Designing a minibinder for a bacterial Tll0287-like domain protein

The target is a Tll0287-like domain-containing protein from bacteria, and the binder is a minibinder of 87 residues. Every structure and every verdict on binding here is computed; nothing has been measured in a laboratory.

Target sequence: MLKPTLIALLAFALVNQAIAEPATAEFKTEAAALAKRFAQTLKPQLQQALAEGGPVAAIEVCSHKAPEIARQLSAESGWQVKRVSLKPRNPAAEPEAWQRQVLLSFDTRAAAGEDPQTLSHVAQTESQLRFMKAQGVAPLCLTCHGSQLAPEVKTALDKHYPNDSVRGYQSGQIRGAISIVAPRLSAQN

Starting design: GNHLFGPSEEELAFYEEILASDDDDEIRAGFRDAGLSDDDIDIILDLRKIDSEEMAKFMRDLLKALAKGEIDVREAKAIIRRYLAAQ

Backbone model:
């Protein structure tokens, strides 16, 4: 095995130990509630847009509402709320390095049989409390993210998202995650 | 427990990307962002400085024992620290 690969394997093991360090139960509870509120706010609007205006209307909801909800919840909580993905359609969903690592681990855990609807991650660093909640690919998500798209959906996606990085998902795969970051000092107050 | 499953190719590439830098400060910043303590990062940087087949064999044997669950991460770090102190 090459020396850089050996050190990378050690780094993987060390990071997984550090990720397992306890976060406060209070932070985890509040972050999970915030992630649930994000999902509860977005999903009915997406469902309504799809039902009333079809895939084009649903694409506009994805383009505008997810970042708006993230900004609203960030302002209300004082924390950083963001939706991130390994295949971001929107540059605003581009993960930071640590978020990408957590998303990759969600893919591994889902492939090993864990339910995508229950996958979460909580950790702390010297300066941050970190939470991520996986978003699995549900049947509704496949209308816009699936590998076999209706022609009118494809046309609309090509127009609005010419760098189509979010297609090709199958049911049960991880589409992305809700990420919530708090400063450790603010968690003490 | 410890993780008995190895990383995917994509997970491994994530750490290899951090380690690809020639700048120790960039490597430290990347691993600090990933959640490692400065002490753990020091271990990584110290191991990177050793260029010997003896170190490569030591690391392969240690990582195999870790993957089999024969040692945990805390034990592995202690073993590595003793190895580094003897260098």
């Amino acid at each position: 095995m090459l020396k850089p690969t050996l050190i990378a394997l050690l780094a993987f093991a060390l990071v997984n130990q550090a990720i397992a360090e306890p976060a406060t139960a209070e932070f985890k509870t509040e972050a999970a509630a915030l992630a649930k509120r994000f999902a509860q706010t977005l999903k009915p609007q997406l469902q309504q847009a799809l039902a009333e205006g079809g895939p084009v209307a649903a694409i506009e909801v994805c383009s505008h509402k997810a970042p708006e909800i993230a900004r609203q919840l960030s302002a209300e909580s004082g924390w950083q709320v963001k939706r991130v993905s390994l295949k971001p359609r929107n540059p605003a969903a581009e993960p930071e390095a640590w978020q990408r690592q957590v998303l990759l681990s969600f893919d591994t855990r889902a492939a090993a049989g864990e339910d995508p609807q229950t996958l979460s991650h909580v950790a702390q660093t010297e300066s941050q409390l970190r939470f991520m909640k996986a978003q699995g690919v549900a049947p509704l998500c496949l209308t816009c993210h699936g590998s076999q798209l209706a022609p009118e959906v494809k046309t609309a996606l090509d127009k609005h998202y010419p760098n189509d990085s979010v297609r090709g998902y199958q049911s049960g795969q991880i589409r992305g995650a809700i990420s919530i970051v708090a400063p450790r000092l603010s968690a003490q107050n | 427990g410890n993780h008995l499953f190895g990383p995917s190719e994509e997970e491994l590439a994530f750490y290899e990307e951090i380690l690809a830098s020639d700048d120790d400060d960039e490597i430290r910043a990347g691993f600090r962002d990933a959640g490692l303590s400065d002490d753990d990062i020091d271990i990584i940087l110290d191991l990177r400085k050793i260029d010997s087949e003896e170190m490569a064999k030591f690391m392969r044997d240690l990582l195999k024992a870790l993957a089999k669950g024969e040692i945990d991460v805390r034990e592995a770090k202690a073993i590595i620290r003793r190895y580094l102190a003897a260098q």

The starting design is a bundle of five short helices with a loop leading into the first. In the model, helix 1 lies along two helical stretches of the target. Its L12, Y15 and L19 pack on a greasy strip that includes the target's I7, A8, L9 and F12, while its E10, E11 and F14 face the target's A97, Q101, L104 and T108. Helix 2 brings F31 to the target's A11 and D33 into a salt bridge with the target's R130. Helices 3, 4 and 5 cover the target's near end with I44, M59, L63 and I80, mostly against leucines. Each variant below changes the incumbent, meaning the best design so far.

1. Problem: R48 sits in helix 3, where its backbone hydrogen-bonds to the target's K3 and its side chain packs on I7. A56, in helix 4, only grazes the target's L6. What do the swaps R48Y and A56I do together?
Solution: The predicted effect is neutral, so the incumbent stays. Y48 keeps the old contacts and adds packing on the target's K3 and P4, while I56 now packs on K3 and L6. The binder's D51 also gains a salt bridge with K3. The contacts don't explain why these additions bring no benefit.

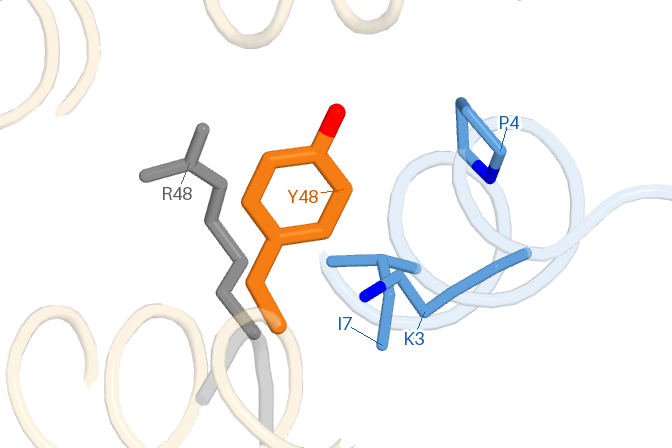
The swap R48Y, with the old side chain in gray, the new one in orange and the target's K3, P4 and I7 in blue. Only one of the repeated predictions is pictured each time, with dashes for its possible hydrogen bonds; the text counts only contacts that most of the models share.

2. Problem: Helix 1 offers two acids to the target, E11 hydrogen-bonding to T108 and E16 to T5. M55, in helix 4, packs on K3. Consider E11A, E16Y and M55E in one variant.
Solution: This variant comes out behind in the prediction, and the incumbent stays. The model no longer places the binder with confidence, so the fate of single contacts can't be read. Alanine cannot replace the hydrogen bond of E11, which may contribute, but the three swaps share the blame.

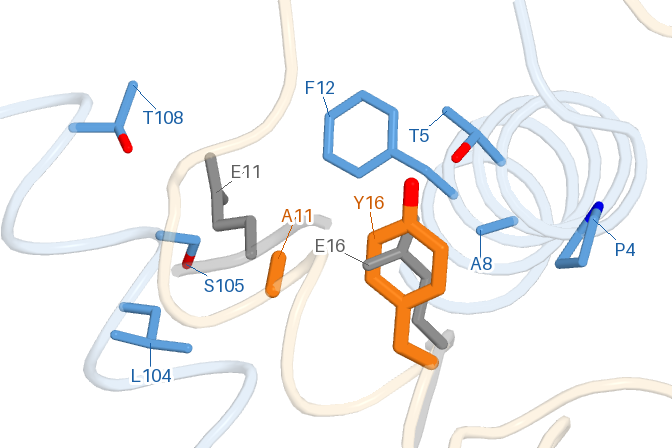
The swaps E11A and E16Y, laid onto the earlier design's pose, near the target's T5, A8, L104 and T108.

3. Problem: G6 lies in the leading loop without a steady contact, F14 packs on the target's A97 and Q101 from helix 1, and A56 is the small residue near L6. How does the incumbent respond to G6Y, F14Y and A56I?
Solution: The modelled interface improves, and all three swaps are carried forward. Y14 holds the same two residues as F14 did, Y6 still finds no steady partner, and I56 packs on the target's K3 and L6. D51 gains its salt bridge with K3, and E11 now packs on S105. The larger greasy side chain at 56 may help, though A56I also appears in the neutral variant above, so none of the three earns the credit alone.

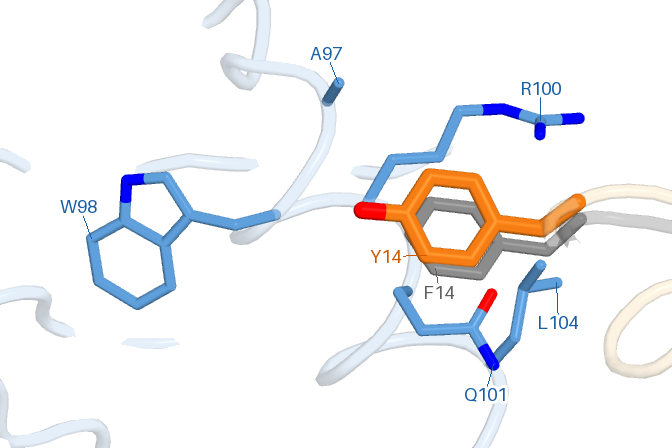
The swap F14Y beside the target's A97, W98, Q101 and L104.

4. Problem: L12 packs on the target's A8 and L9 from the middle of helix 1. S8, in the loop, grazes T108, and D51, in the loop before helix 4, holds K3 by a salt bridge. What follows from S8H, L12R and D51Y?
Solution: The combination is expected to hurt, and the incumbent is kept. R12 only brushes the target's T5 and A8, Y51 loses the salt bridge, and H8 does no more than S8 did. H3 gains packing on T108, but Y15 loses Q101. A likely reason is that a charged arginine suits the greasy patch at A8 and L9 poorly, though the swaps aren't separated.

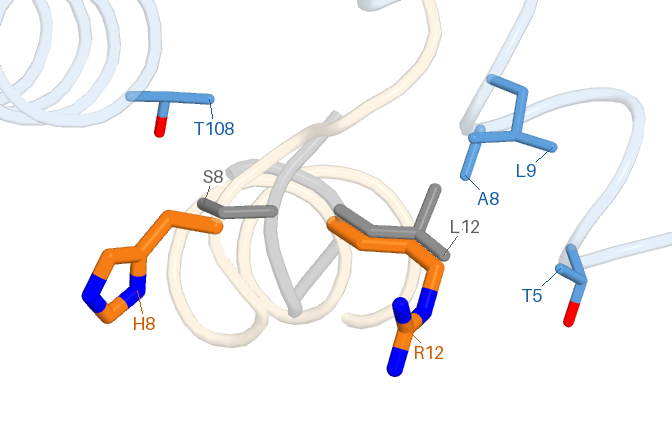
The swaps S8H and L12R near the target's T5, A8, L9 and T108.

5. Problem: A34, in helix 2, is too short to do more than graze the target's V15 and R130. Does A34L, on its own, change much?
Solution: It is expected to enhance affinity by a large margin, and A34L joins the incumbent. L34 reaches the target's W98 and Q101 and packs on both. This outweighs some losses elsewhere: Y15 from Q101, I44 from I7 and I56 from L6. The probable reason is size, since leucine offers far more greasy surface to the tryptophan than alanine does.

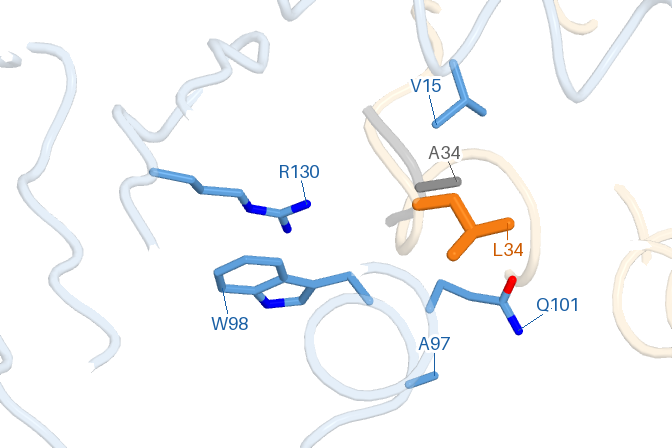
The swap A34L near the target's V15, W98, Q101 and R130.

6. Problem: Two neighboring tyrosines in helix 1 touch the target, Y14 at A97 and Q101, and Y15 at A8, A11, F12 and V15. Now try Y14L with Y15V.
Solution: The modelled interface deteriorates badly, so both tyrosines stay. L14 has no steady contact, and V15 keeps the target's A8, A11 and F12 but lets go of its V15. E16 also loses its hydrogen bond to T5. New packing by F5, F31 and L47 doesn't make up for this. Both replacements lack an aromatic ring, which probably matters here, but the pair can't be split.

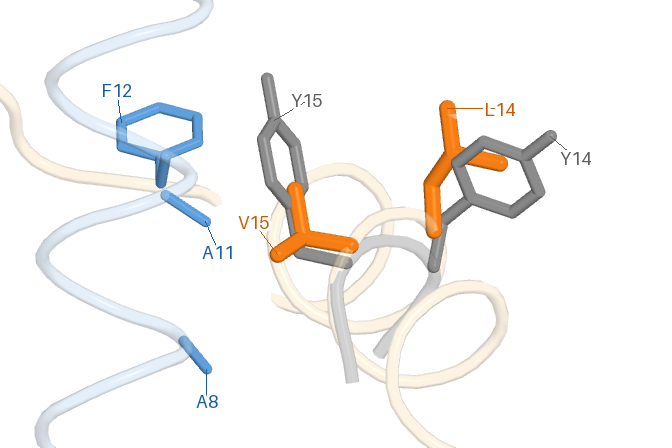
The swaps Y14L and Y15V, with the old binder laid onto the new pose, near the target's A8, A11 and F12.

7. Problem: E11 now packs on the target's F12, L104 and S105 and hydrogen-bonds to T108. R48 still packs on I7 and pairs its backbone with K3. What if they become E11P and R48I?
Solution: The predicted effect is strongly negative, and the incumbent is unchanged. P11 merely skims the target's F12, Q101 and L104. I48 keeps the backbone hydrogen bond to K3 but loses I7. Proline's side chain cannot hydrogen-bond to T108 as glutamate's does, a plausible part of the cost, with R48I's share unknown.

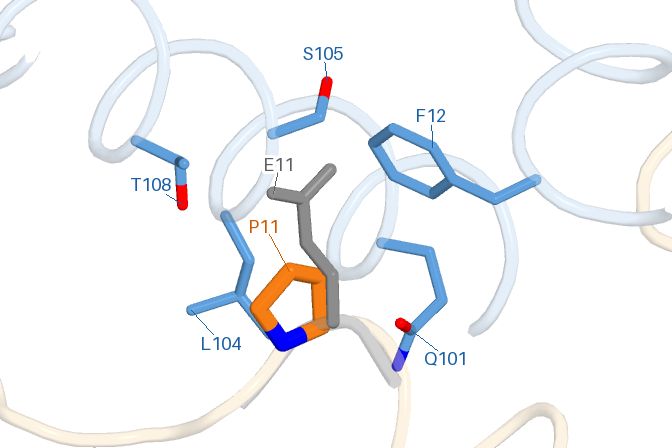
The swap E11P near the target's F12, L104, S105 and T108.

8. Problem: Take three contact residues at once: E11 and Y15 in helix 1, and L36, in the loop after helix 2, which packs on the target's L14 and V15. The swaps are E11R, Y15G and L36Y.
Solution: This variant falls far behind in the prediction, leaving the incumbent in place. Its placement on the target is too uncertain for contacts to be compared. Glycine has no side chain to cover the patch Y15 fills, which probably costs something, but the result belongs to all three swaps.

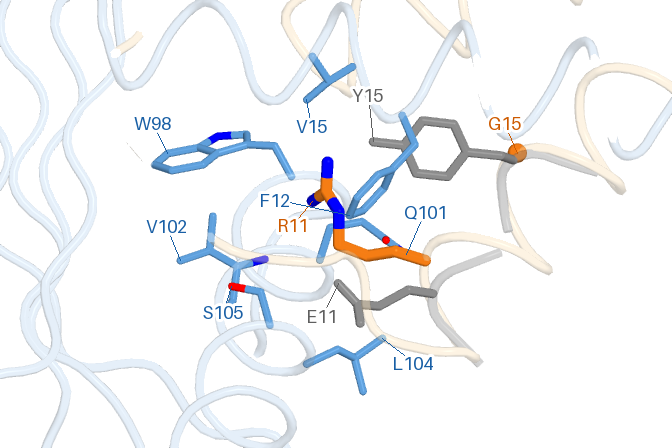
The swaps E11R and Y15G, laid onto the earlier design's pose, near the target's F12, V15, L104 and S105.

9. Problem: Suppose the same helix 1 positions receive large side chains instead, as E11M and Y15W, while D51I removes the acid facing K3. Does bulk serve as well?
Solution: The variant is expected to reduce affinity, and the incumbent holds. W15 keeps all of Y15's packing and adds a hydrogen bond to the target's Q101. M11 keeps its packing too, but not the hydrogen bond to T108, and I51 has no salt bridge with K3. F5 gains F12 and S105, while Y14 loses Q101. Losing two polar links may outweigh the added packing.

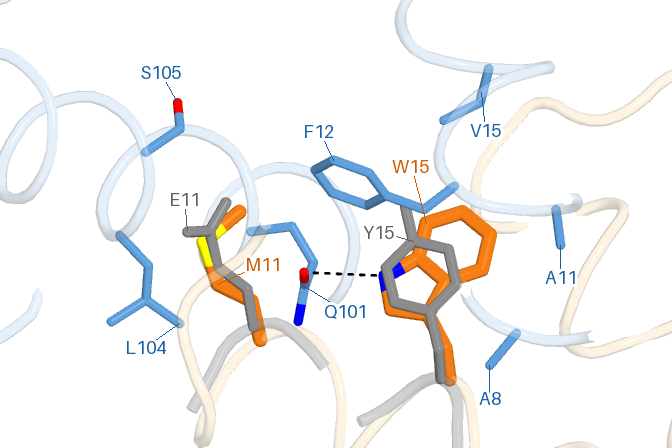
The swaps E11M and Y15W near the target's F12, V15, Q101, L104 and S105.

10. Problem: L4, in the leading loop, packs on the target's A13, and F31, in helix 2, on its A11. How do L4P and F31Y fare?
Solution: The pair comes out ahead in the prediction, and both swaps are carried forward. The binder's P4 moves to the target's T108 and A112, H3 gains R109, and F5 takes over A13. Y31 keeps its packing on A11, and D33 no longer sits close to the like-charged E96. L19 and I44 each lose a contact. Proline's rigidity may help settle the loop, but F31Y could equally be responsible.

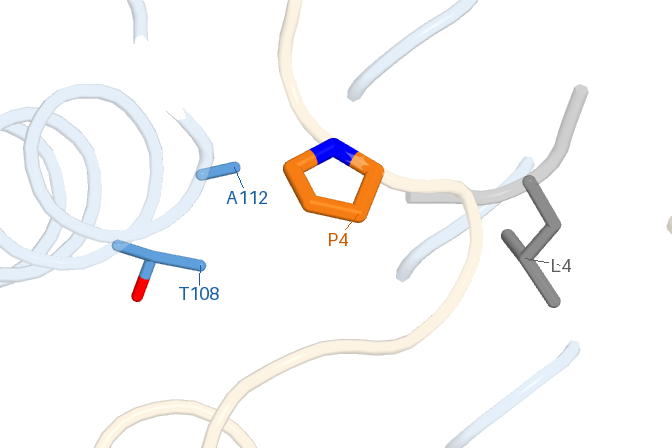
The swap L4P, with the old binder laid onto the new pose, near the target's T108 and A112.

11. Problem: E16, in helix 1, hydrogen-bonds to the target's T5. What does E16A do by itself?
Solution: It is expected to hurt, so E16 stays. A16 only grazes the target's A8, and the hydrogen bond is gone. In the loop, H3 loses F12 and T108, and the binder's P4 loses T108. Alanine has no polar group to offer T5, the simplest reading, though the loop's losses may add to it.

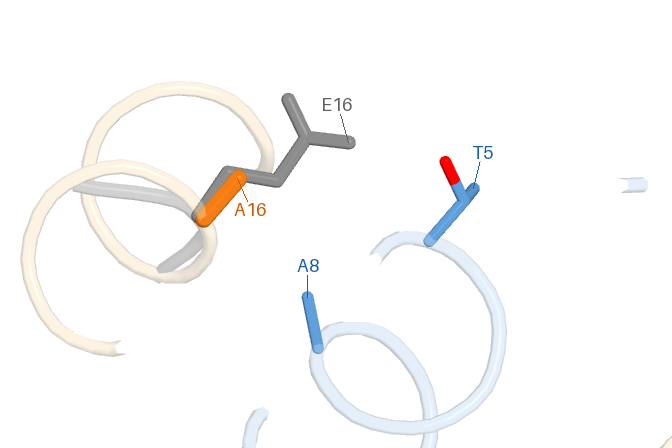
The swap E16A near the target's T5 and A8.

12. Problem: H3, in the loop, now packs on the target's F12, S105, T108 and R109, while E10, in helix 1, packs on L104. Try H3L with E10M.
Solution: The predicted effect is heavily negative, and the incumbent remains. M10 still packs on L104, but L3 has no steady contact. The binder's P4 loses T108 and A112, and F5 loses A13. Histidine's polar ring perhaps suits this mixed surface better than leucine, though E10M isn't ruled out.

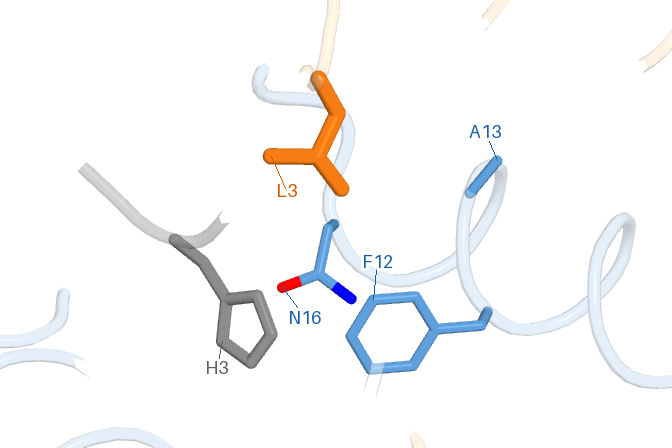
The swap H3L, with the old binder laid onto the new pose, near the target's F12, A13 and N16.

13. Problem: P7 packs on the target's L9 and F12 just before helix 1, and G1 grazes R109. What comes of G1S and P7L?
Solution: The modelled interface deteriorates, and neither swap is kept. L7 packs on the same two residues, and S1 just touches E114 instead. F5 and Y6 gain contacts, but H3 loses F12, S105 and T108. The harm may therefore come through the shifted loop rather than position 7 itself.

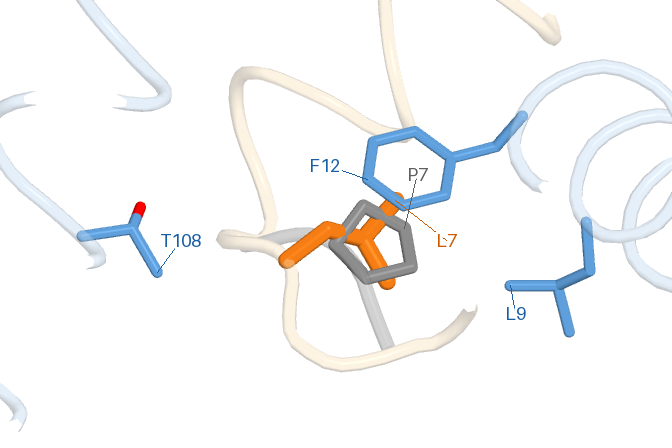
The swap P7L near the target's L9, F12 and T108.

14. Problem: L34 packs on the target's W98 and Q101, and E10 on L104. Both can be shortened to valine, as E10V and L34V. Is a smaller greasy residue enough?
Solution: The variant drops far behind in the prediction, and the incumbent stands. V34 only brushes the target's V15, V10 has no steady contact, and H3 loses three partners. Valine is probably too short to reach W98 from position 34, which fits the earlier gain from alanine to leucine, but E10V may share the cost.

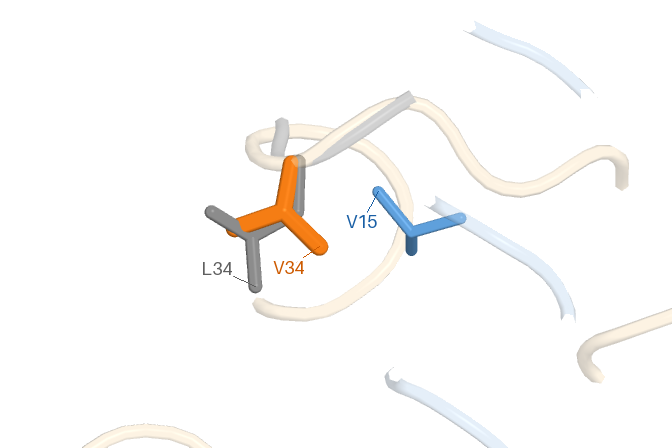
The swap L34V, with the old binder laid onto the new pose, near the target's V15.

15. Problem: L66, in helix 4, barely meets the target's A13. Does the larger ring of L66F pay off?
Solution: The prediction shows no real change, so L66 stays. F66 packs on the target's A13 and Q17, and I44 gains L10. Why this extra packing counts for nothing isn't clear from the contacts.

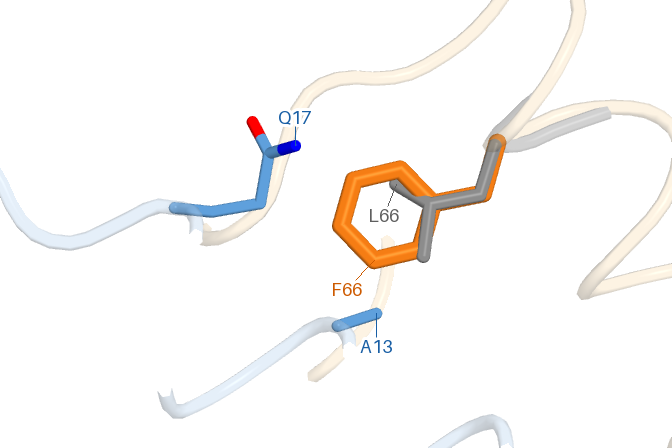
The swap L66F near the target's A13 and Q17.

16. Problem: Next come three ring-bearing side chains: P4Y in the loop, and E11Y and Y14H in helix 1. What becomes of the edge near T108?
Solution: The variant is expected to reduce affinity greatly, and the incumbent is retained. Y4 and H14 have no steady contact. Y11 packs only on the target's F12, without the hydrogen bond to T108, and H3 loses F12, S105 and T108. Bulk at 4 and 11 may crowd this edge, but the swaps can't be told apart.

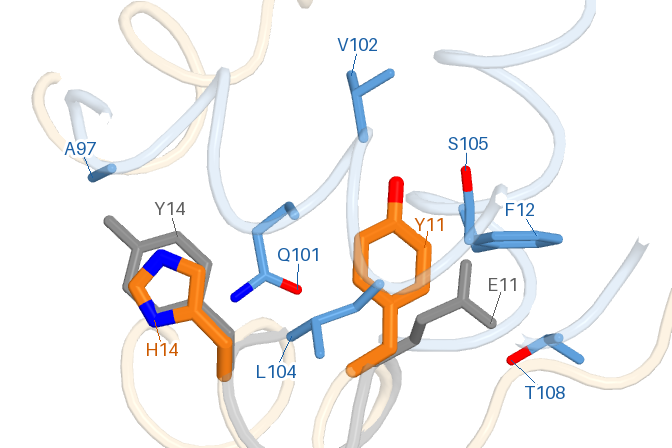
The swaps E11Y and Y14H near the target's F12, A97, Q101, L104 and T108.

17. Problem: N2, near the start of the loop, packs on the target's E114 and hydrogen-bonds to it through its backbone. What happens with N2E?
Solution: The outcome is level with the incumbent, which is kept. E2 only grazes the target's R109 and E114. An acid facing E114 is no natural partner, yet the loss doesn't register, so this contact probably contributes little.

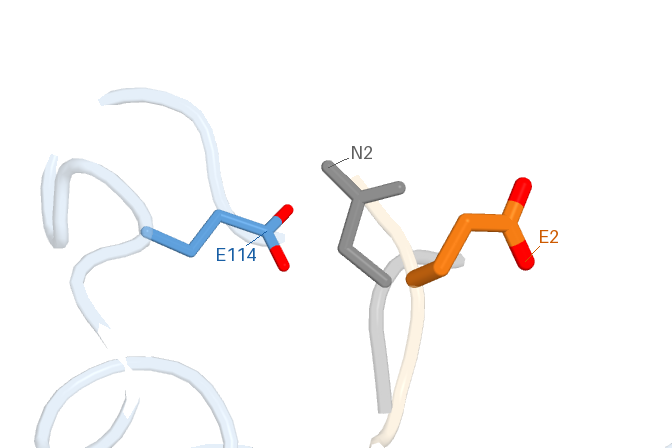
The swap N2E beside the target's E114.

The overall best is the design from the tenth variant, which carries L4P, G6Y, F14Y, F31Y, A34L and A56I. It is predicted to bind far better than the starting design, with a confidently modelled interface.

Final design: GNHPFYPSEEELAYYEEILASDDDDEIRAGYRDLGLSDDDIDIILDLRKIDSEEMIKFMRDLLKALAKGEIDVREAKAIIRRYLAAQ

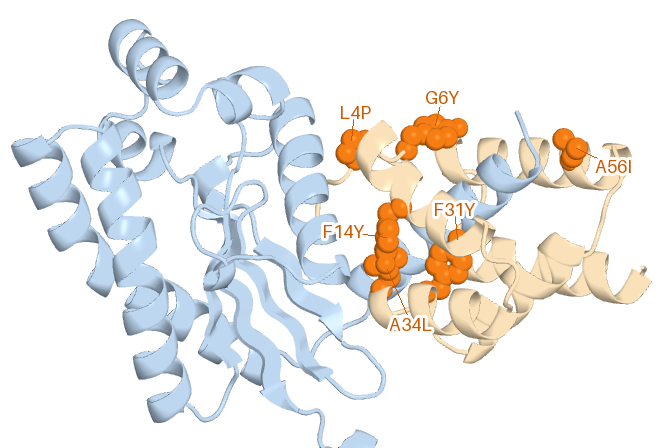
The whole final complex, with the target in pale blue, the binder in pale orange and the side chains that differ from the start as orange spheres.

What does this target want from a binder? The predictions favor a helix 1 that is greasy where it meets the target's A8, L9 and F12, and polar where it meets T5 and T108. Position 34 has the clearest lesson: leucine, long enough to pack on W98 and Q101, does far better than alanine, and a variant with valine there falls far behind. E16 is also tested alone, and it should keep its hydrogen bond to T5.

Other lessons are less certain because swaps came together. Position 11 favors glutamate: alanine, proline, arginine, methionine and tyrosine all appear in losing variants. Position 14 favors an aromatic ring such as tyrosine, not leucine or histidine, and position 15 favors tyrosine over valine, glycine or tryptophan. L12 should probably stay greasy, and D51 acidic to face K3. In the loop, histidine at 3 and proline at 4 look worth keeping, and several losing variants also lose H3's contacts.

Avoid trading E11 or E16 for side chains that can't keep their hydrogen bonds, placing a charge against A8 and L9, or shortening L34. Nor is extra packing a goal in itself, since L66F adds contacts without any predicted gain.